Client: The target is a DNA repair protein MmcB-related protein from an Alphaproteobacteria bacterium.

Target sequence: MLASSAIPDARALARGAGRLLADHGFACLGEFRLGNGRRADLAGIDERGRVVIVEIKCSLADYRADRKWPDYLGYCDLFYFAVGAGFPRRELEAAAARPDLSGLIVADGFGGAILRAAAERPLAPARRRALLVRFARTAASRLDLRADPRL

Starting minibinder: MSEKEKKIKEQFEKLMEYFKKNGIKPKNQIEFAKAFFDYFEEQGIKTLTPETFQLYRQLYKLYKFYQKKKQ

In silico complex, binder last:
Amino acid sequence: MLASSAIPDARALARGAGRLLADHGFACLGEFRLGNGRRADLAGIDERGRVVIVEIKCSLADYRADRKWPDYLGYCDLFYFAVGAGFPRRELEAAAARPDLSGLIVADGFGGAILRAAAERPLAPARRRALLVRFARTAASRLDLRADPRL
Amino acid sequence: MSEKEKKIKEQFEKLMEYFKKNGIKPKNQIEFAKAFFDYFEEQGIKTLTPETFQLYRQLYKLYKFYQKKKQ
Repeated sequence: MLASSAIPDARALARGAGRLLADHGFACLGEFRLGNGRRADLAGIDERGRVVIVEIKCSLADYRADRKWPDYLGYCDLFYFAVGAGFPRRELEAAAARPDLSGLIVADGFGGAILRAAAERPLAPARRRALLVRFARTAASRLDLRADPRL
Repeated sequence: MSEKEKKIKEQFEKLMEYFKKNGIKPKNQIEFAKAFFDYFEEQGIKTLTPETFQLYRQLYKLYKFYQKKKQ
């Protein structure tokens, strides 16, 4: 067992953030592809059809280099940054992170906590319908492949 | 009571004293989490560890338990 890993990788953060969101009523998929071609690190839906997207930042350098994360804002009702150990959380309180819109999750590989609630910005009905259909088809396809792996 | 349980209870009491001293009364998980992590940051703990997350989970369970007993 290698117990001394200092910074969790994106898979571990996605797992912890996913568990946190499940506790809040969301069913989640990792690496969810949107209609605009972008791939969300984690996306979830709840029983009311709300869509959450989580953008995982493993380091400050990754955050500062990413100029495309705002593309997700039009594809979810709730948007969260998720960070782990060693990330300087106060960087996500600055205006560039849009704390008026974005929420903040801190996570490890076992779970997490919401430290700032995302502002809910309802999707237009047509966009919501398309996203929910895409989510369902993605989930069904992944389940089918797990049960019947094709070539 | 195990030694781990005694330490968790001591940490919980310290956190509740911090809440009382600062007028903090968390109404939900988000408010509790923010207050918890702010508390540890004020103690000079700037870097989160798996142990800190485990403590958060345990103290939040206790907080919910005692809020239920208060009705």

Consultant: All the structures and binding effects we discuss are predicted by computation, and none is measured in a laboratory.

Client: What does E41D/Y56H do to the binder?

Consultant: It ranks about the same, so the starting design remains the reference, our best so far. Binder Glu41 forms a salt bridge with target Arg89, and Tyr56 rests against target Ala113. The smaller replacements only graze those partners, although binder Leu48 gains contact with Arg89, which may compensate.

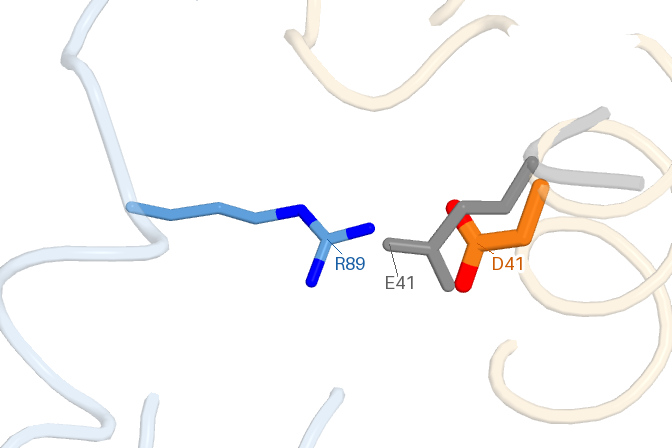
E41D beside target Arg89, with the old binder laid onto the new pose, the old side chain gray, the new one orange and the target blue. Dashes in these pictures mark polar contacts in a single prediction; some don't hold up in repeat predictions, and the text doesn't count them.

Client: How about I30T/Q54K?

Consultant: Predicted affinity increases, and this becomes the reference. Ile30 lies against target Ile114 and Ala117, whereas Thr30 meets Ile114 and Leu115 and hydrogen-bonds to the Ile114 backbone. Binder Asp38 gains salt bridges to target Arg89 and Arg90, though binder Lys34 brings a like charge near Arg90. Position 54 has no steady contact either way, but the step doesn't separate the two changes.

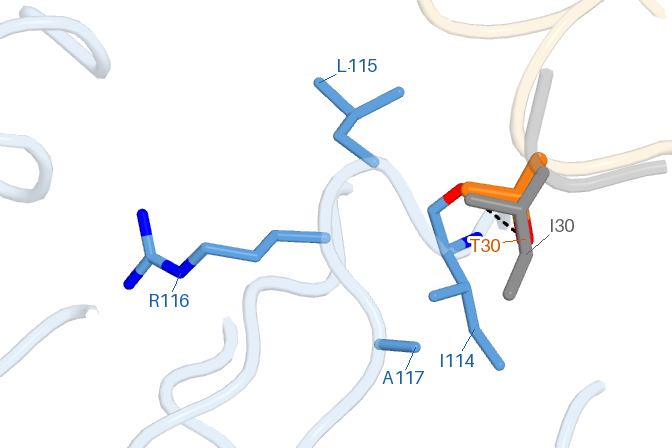
I30T with target Ile114, Leu115, Arg116 and Ala117.

Client: What happens with F53T?

Consultant: It ranks lower and is dropped. Phe53, in the binder's third helix, covers the target strand at Val106, Ala107 and Asp108. Threonine reaches only Asp108, so it probably buries less nonpolar surface.

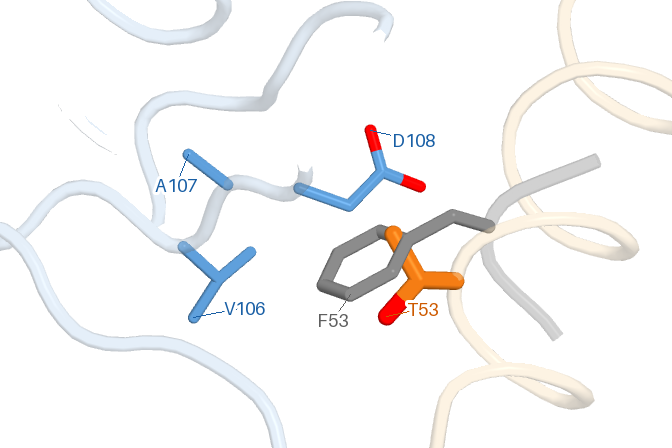
F53T with target Val106, Ala107 and Asp108.

Client: And T47E/Y56F?

Consultant: That is a predicted loss, so the reference stays. Binder loop residue Thr47 has no steady partner, while Tyr56 leans on target Ala113. The variant cannot be placed reliably, leaving it unclear whether the added charge or the missing tyrosine hydroxyl matters.

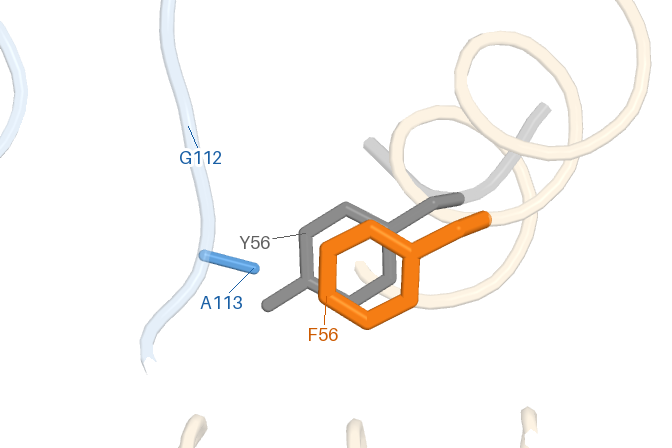
Y56F near target Gly112 and Ala113.

Client: How does E41L/F53V fare?

Consultant: It is predicted to bind much more weakly and is set aside. Leucine cannot make Glu41's salt bridges to target Arg89 and Arg90, and valine offers less surface than Phe53 to target Val106 through Asp108. Either could hurt, but the new arrangement is uncertain.

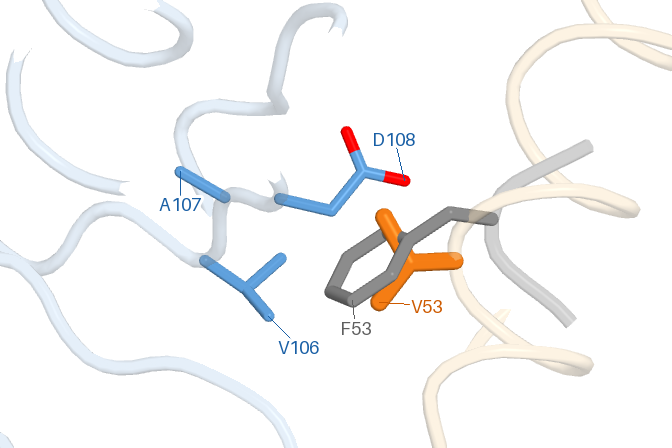
F53V with target Val106, Ala107 and Asp108.

Client: What comes of T52E?

Consultant: It ranks higher and becomes the reference. Neither residue contacts the target steadily from this spot in the third helix, so the effect may be indirect. Binder Gln29 gains a hydrogen bond to the target's Ile114 backbone, and binder Phe37 meets target Arg89. Binder Lys34 leaves the like-charged target Arg90 for Leu115, while binder Leu48 loses target Val106.

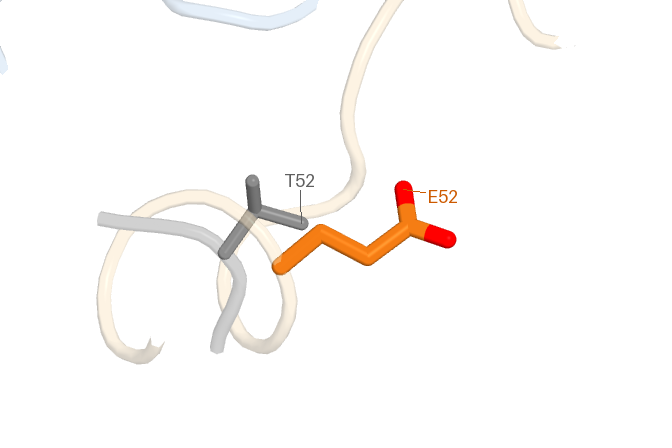
T52E, with no target residue near enough to draw.

Client: What about Q29L/F37L?

Consultant: Predicted affinity decreases sharply, and neither change is kept. Both sit in the binder's second helix, where Gln29 contacts target Ala113 and Ile114, and Phe37 spans target Arg89, Val106 and Leu115. Leucine supplies neither a hydrogen-bonding amide nor a broad ring, which may explain the result, though the variant's placement is unreliable.

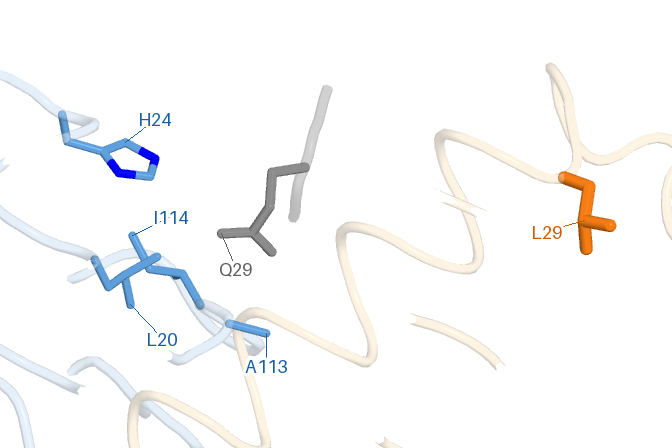
Q29L laid onto the earlier pose, with target Leu20, His24, Ala113 and Ile114.

Client: And P50G/F53T?

Consultant: This is a large predicted gain and the new reference. The binder shifts on the target. Where Phe53 only presses against the surface, Thr53 hydrogen-bonds to target Asp108 through both backbone and side chain, and to the target's Gly111 backbone. Gly50 brushes target Asp108 through Phe110, where Pro50 has no steady contact. Binder Phe37 and Leu48 gain target Ala85, while binder Gln29 and Thr30 lose their hydrogen bonds to target Ile114.

Since F53T alone ranks lower in an earlier background, context matters. Replacing rigid proline with flexible glycine may let threonine reach its polar partners, though binder Glu52 is now present too.

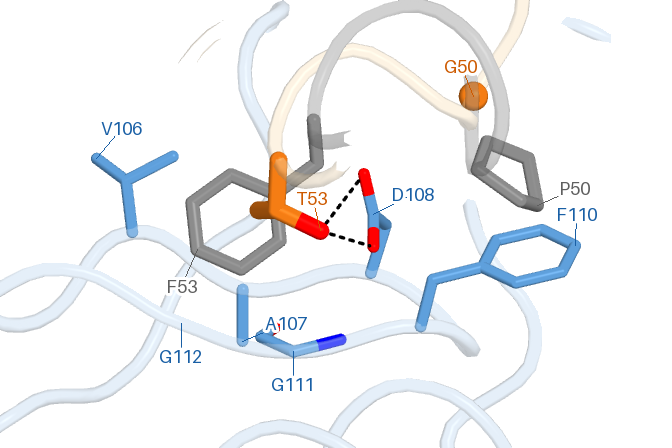
P50G/F53T with target Val106 through Asp108 and Phe110 through Gly112, the old binder laid onto the new pose.

Client: What does F37P do?

Consultant: It is predicted to be very damaging and is discarded. Phe37 nestles among target Ala85, Val106 and Leu115, and its backbone hydrogen-bonds to target Arg89. Proline removes the aromatic ring and probably distorts the helix, and no dependable complex emerges.

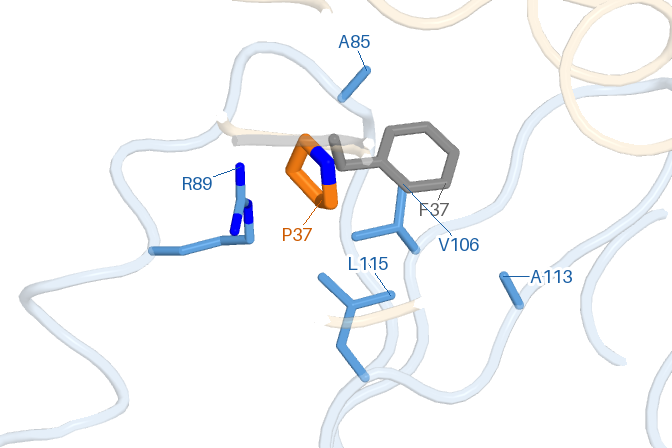
F37P laid onto the earlier pose, with target Ala85, Arg89, Val106 and Leu115.

Client: How about E52T/F65E?

Consultant: It ranks lower, so the reference holds. Thr52 keeps Glu52's backbone hydrogen bond to target Asp108 and removes a like-charge pairing with it. Binder position 65 has no steady partner before or after. The contacts don't explain this loss.

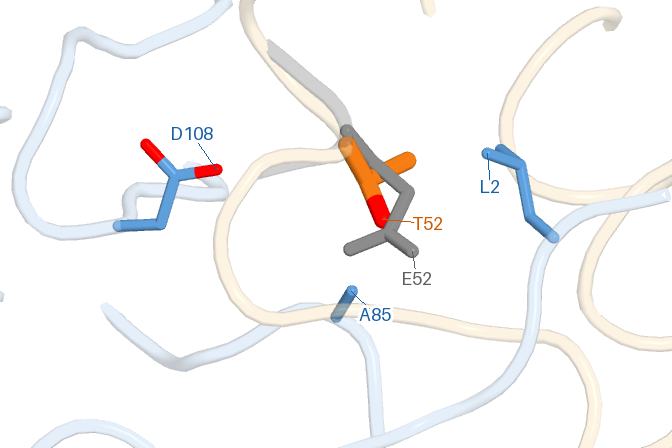
E52T with target Leu2, Ala85 and Asp108.

Client: What is predicted for L48A/G50R/R57H?

Consultant: A large predicted loss, so none is retained. In the binder's loop, Ala48 loses leucine's contact with target Ala85, and Arg50 only skims target Asp108 while giving up glycine's flexibility. Arg57's hydrogen bond to the target's Phe110 backbone gives way to one from His57 to the Gly112 backbone. Binder Ala33 also loses target Leu115. No single change can be blamed.

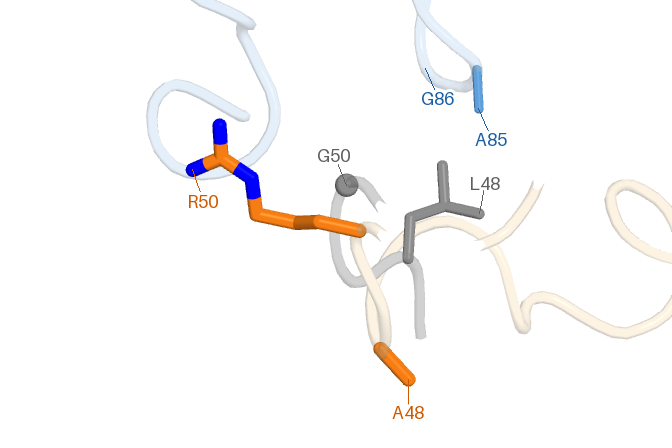
L48A/G50R with target Ala85 and Gly86.

Client: And K54Q?

Consultant: It is predicted to be tolerated, ranking about level, and the reference keeps Lys54. Both side chains lie against target Phe110, suggesting that this contact needs no positive charge. Binder Arg57 loses its hydrogen bond to the Phe110 backbone without evident cost.

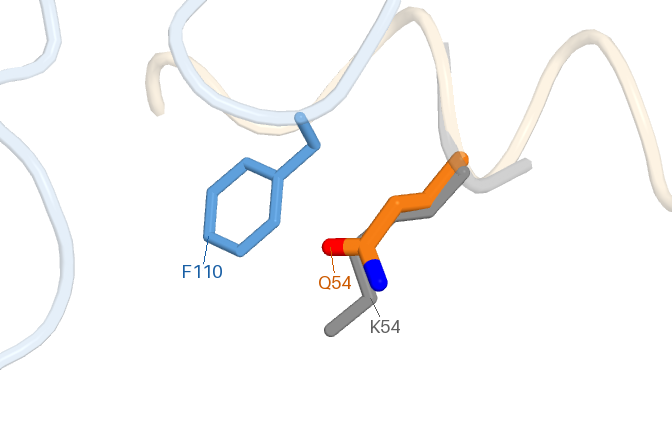
K54Q beside target Phe110.

Client: What follows from D38Q/I45F?

Consultant: The pair ranks far lower and is dropped. Neutral glutamine cannot reproduce Asp38's salt bridge to target Arg89, and phenylalanine adds bulk where loop residue Ile45 just reaches target Gly86. Lost attraction or crowding could be responsible, but the variant's pose is too uncertain to tell.

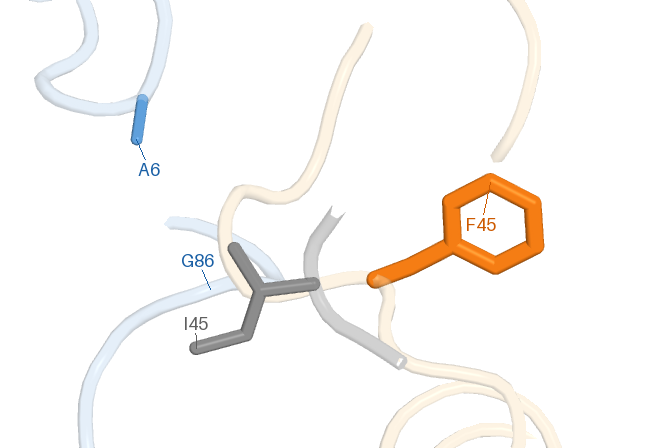
I45F laid onto the earlier pose, with target Ala6 and Gly86.

Client: How does F37V/E52Q/Y56V compare?

Consultant: Predicted affinity decreases greatly, leaving the reference unchanged. Valines replace the rings that meet target Ala85, Val106 and Leu115 from position 37, and target Ala113 from position 56. Valine is smaller and suits helices poorly, while Gln52 could in principle keep the backbone bond to target Asp108. The ring losses are plausible causes, but there is no trustworthy pose to check.

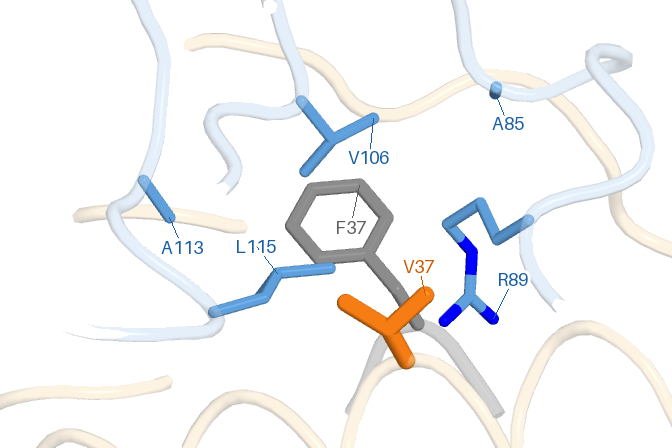
F37V with target Ala85, Arg89, Val106 and Leu115.

Client: What about A33Y?

Consultant: It is predicted to bind far more weakly, so Ala33 stays. Its methyl group in the second helix sits against target Leu115. Tyrosine probably doesn't fit there, although the variant has no well-defined placement.

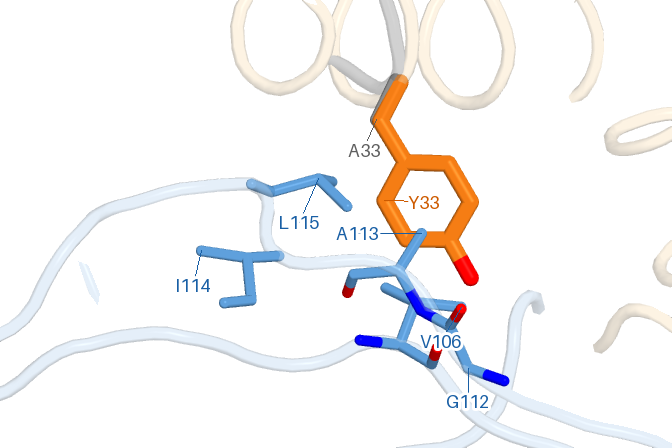
A33Y laid onto the earlier pose, with target Val106 and Gly112 through Leu115.

Client: And A33L?

Consultant: This also ranks far lower and is not kept. Leucine should suit the nonpolar target Leu115 that Ala33 touches, yet the complex is again uncertain. With both an aromatic and an aliphatic replacement losing, limited room is the likely reason.

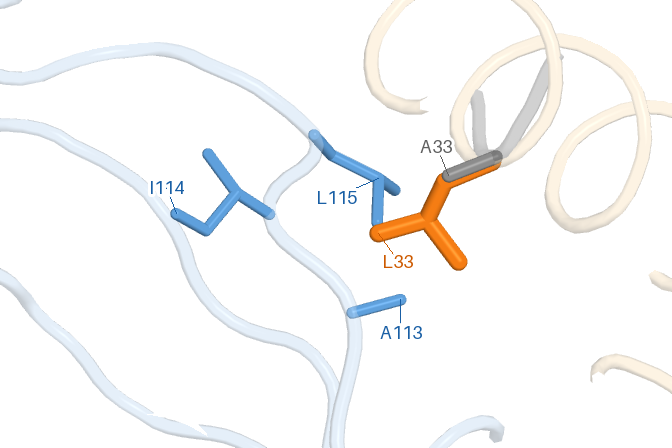
A33L laid onto the earlier pose, with target Ala113, Ile114 and Leu115.

Client: What does L15V/F40V/F65E give?

Consultant: It is predicted to bind more tightly and becomes the reference. Val40, in the second helix, lightly touches target Ala85, whereas Phe40 has no steady partner. Binder positions 15 and 65 make no lasting target contact either way. The interface explains little here, and F65E also appears in a losing step, so no change earns individual credit.

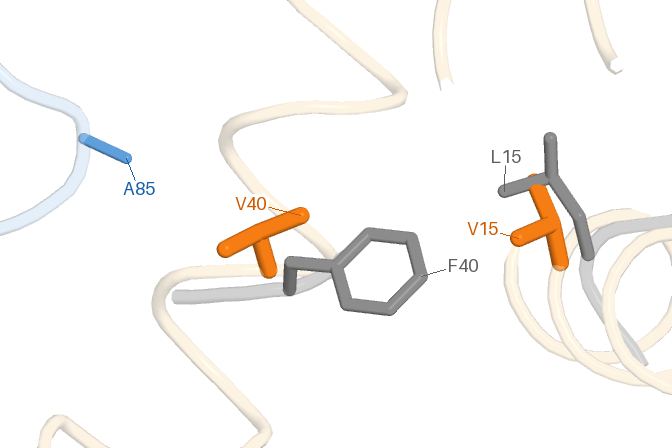
L15V/F40V with target Ala85.

Client: How about Y18W/L48P?

Consultant: That is a predicted loss, and the reference stands. Proline loses Leu48's contact with target Ala85, as alanine does earlier. Binder Arg57 trades its hydrogen bond to the target's Phe110 backbone for simple contact. Position 18, in the first helix, has no steady partner either way, so the loop change is the likelier cause, though it isn't isolated.

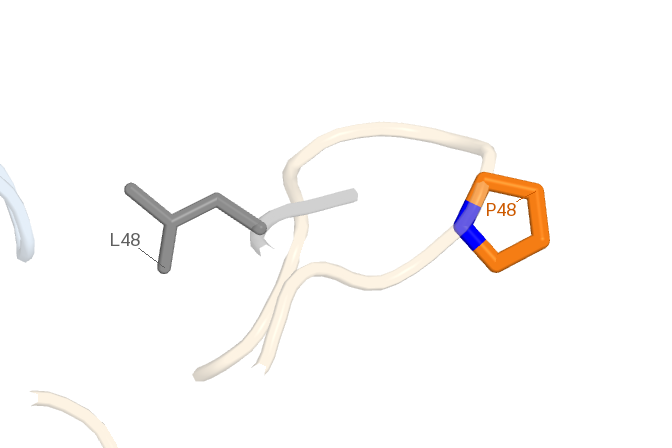
L48P with the old binder laid onto the new pose and no target residue near enough to draw.

Client: Which design ranks highest overall?

Consultant: The one carrying L15V/I30T/F40V/P50G/T52E/F53T/Q54K/F65E. It ranks far higher than the start, and its interface is predicted with confidence.

Final sequence: MSEKEKKIKEQFEKVMEYFKKNGIKPKNQTEFAKAFFDYVEEQGIKTLTGEETKLYRQLYKLYKEYQKKKQ

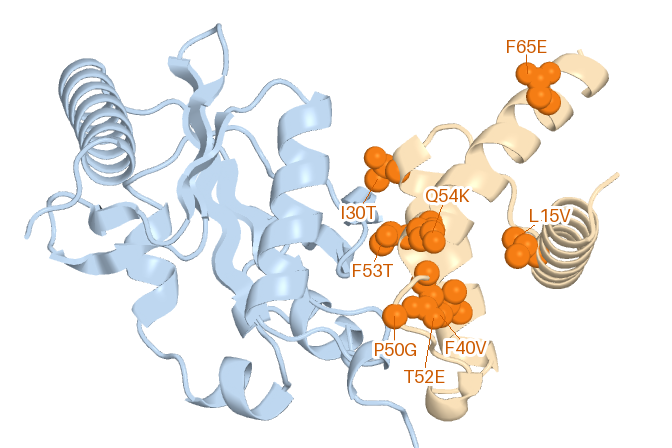
The final complex, with the target pale blue, the binder pale orange and side chains that differ from the start as orange spheres.

Client: So what does this target want from a binder?

Consultant: The predictions favor a close nonpolar fit over target Ala85, Val106 and Leu115. The binder supplies a ring at Phe37, a very small side chain at Ala33 and an aliphatic one at Leu48, with Thr30 and Lys34 also against Leu115. Nearby, acidic binder residues Asp38 and Glu41 pair with target Arg89.

Around target Asp108 and Gly111, they favor a small hydrogen-bonding Thr53, in the company of binder Gly50 and Glu52. Binder Tyr56 covers target Ala113, lysine or glutamine at 54 serves against target Phe110, and binder Arg57's hydrogen bond there appears dispensable.

They disfavor bulk at binder position 33, proline at 37, and shrinking 53 without the neighboring changes. Combined steps also caution against smaller side chains at 37 and 48, and against removing the negative charge at 38 or 41.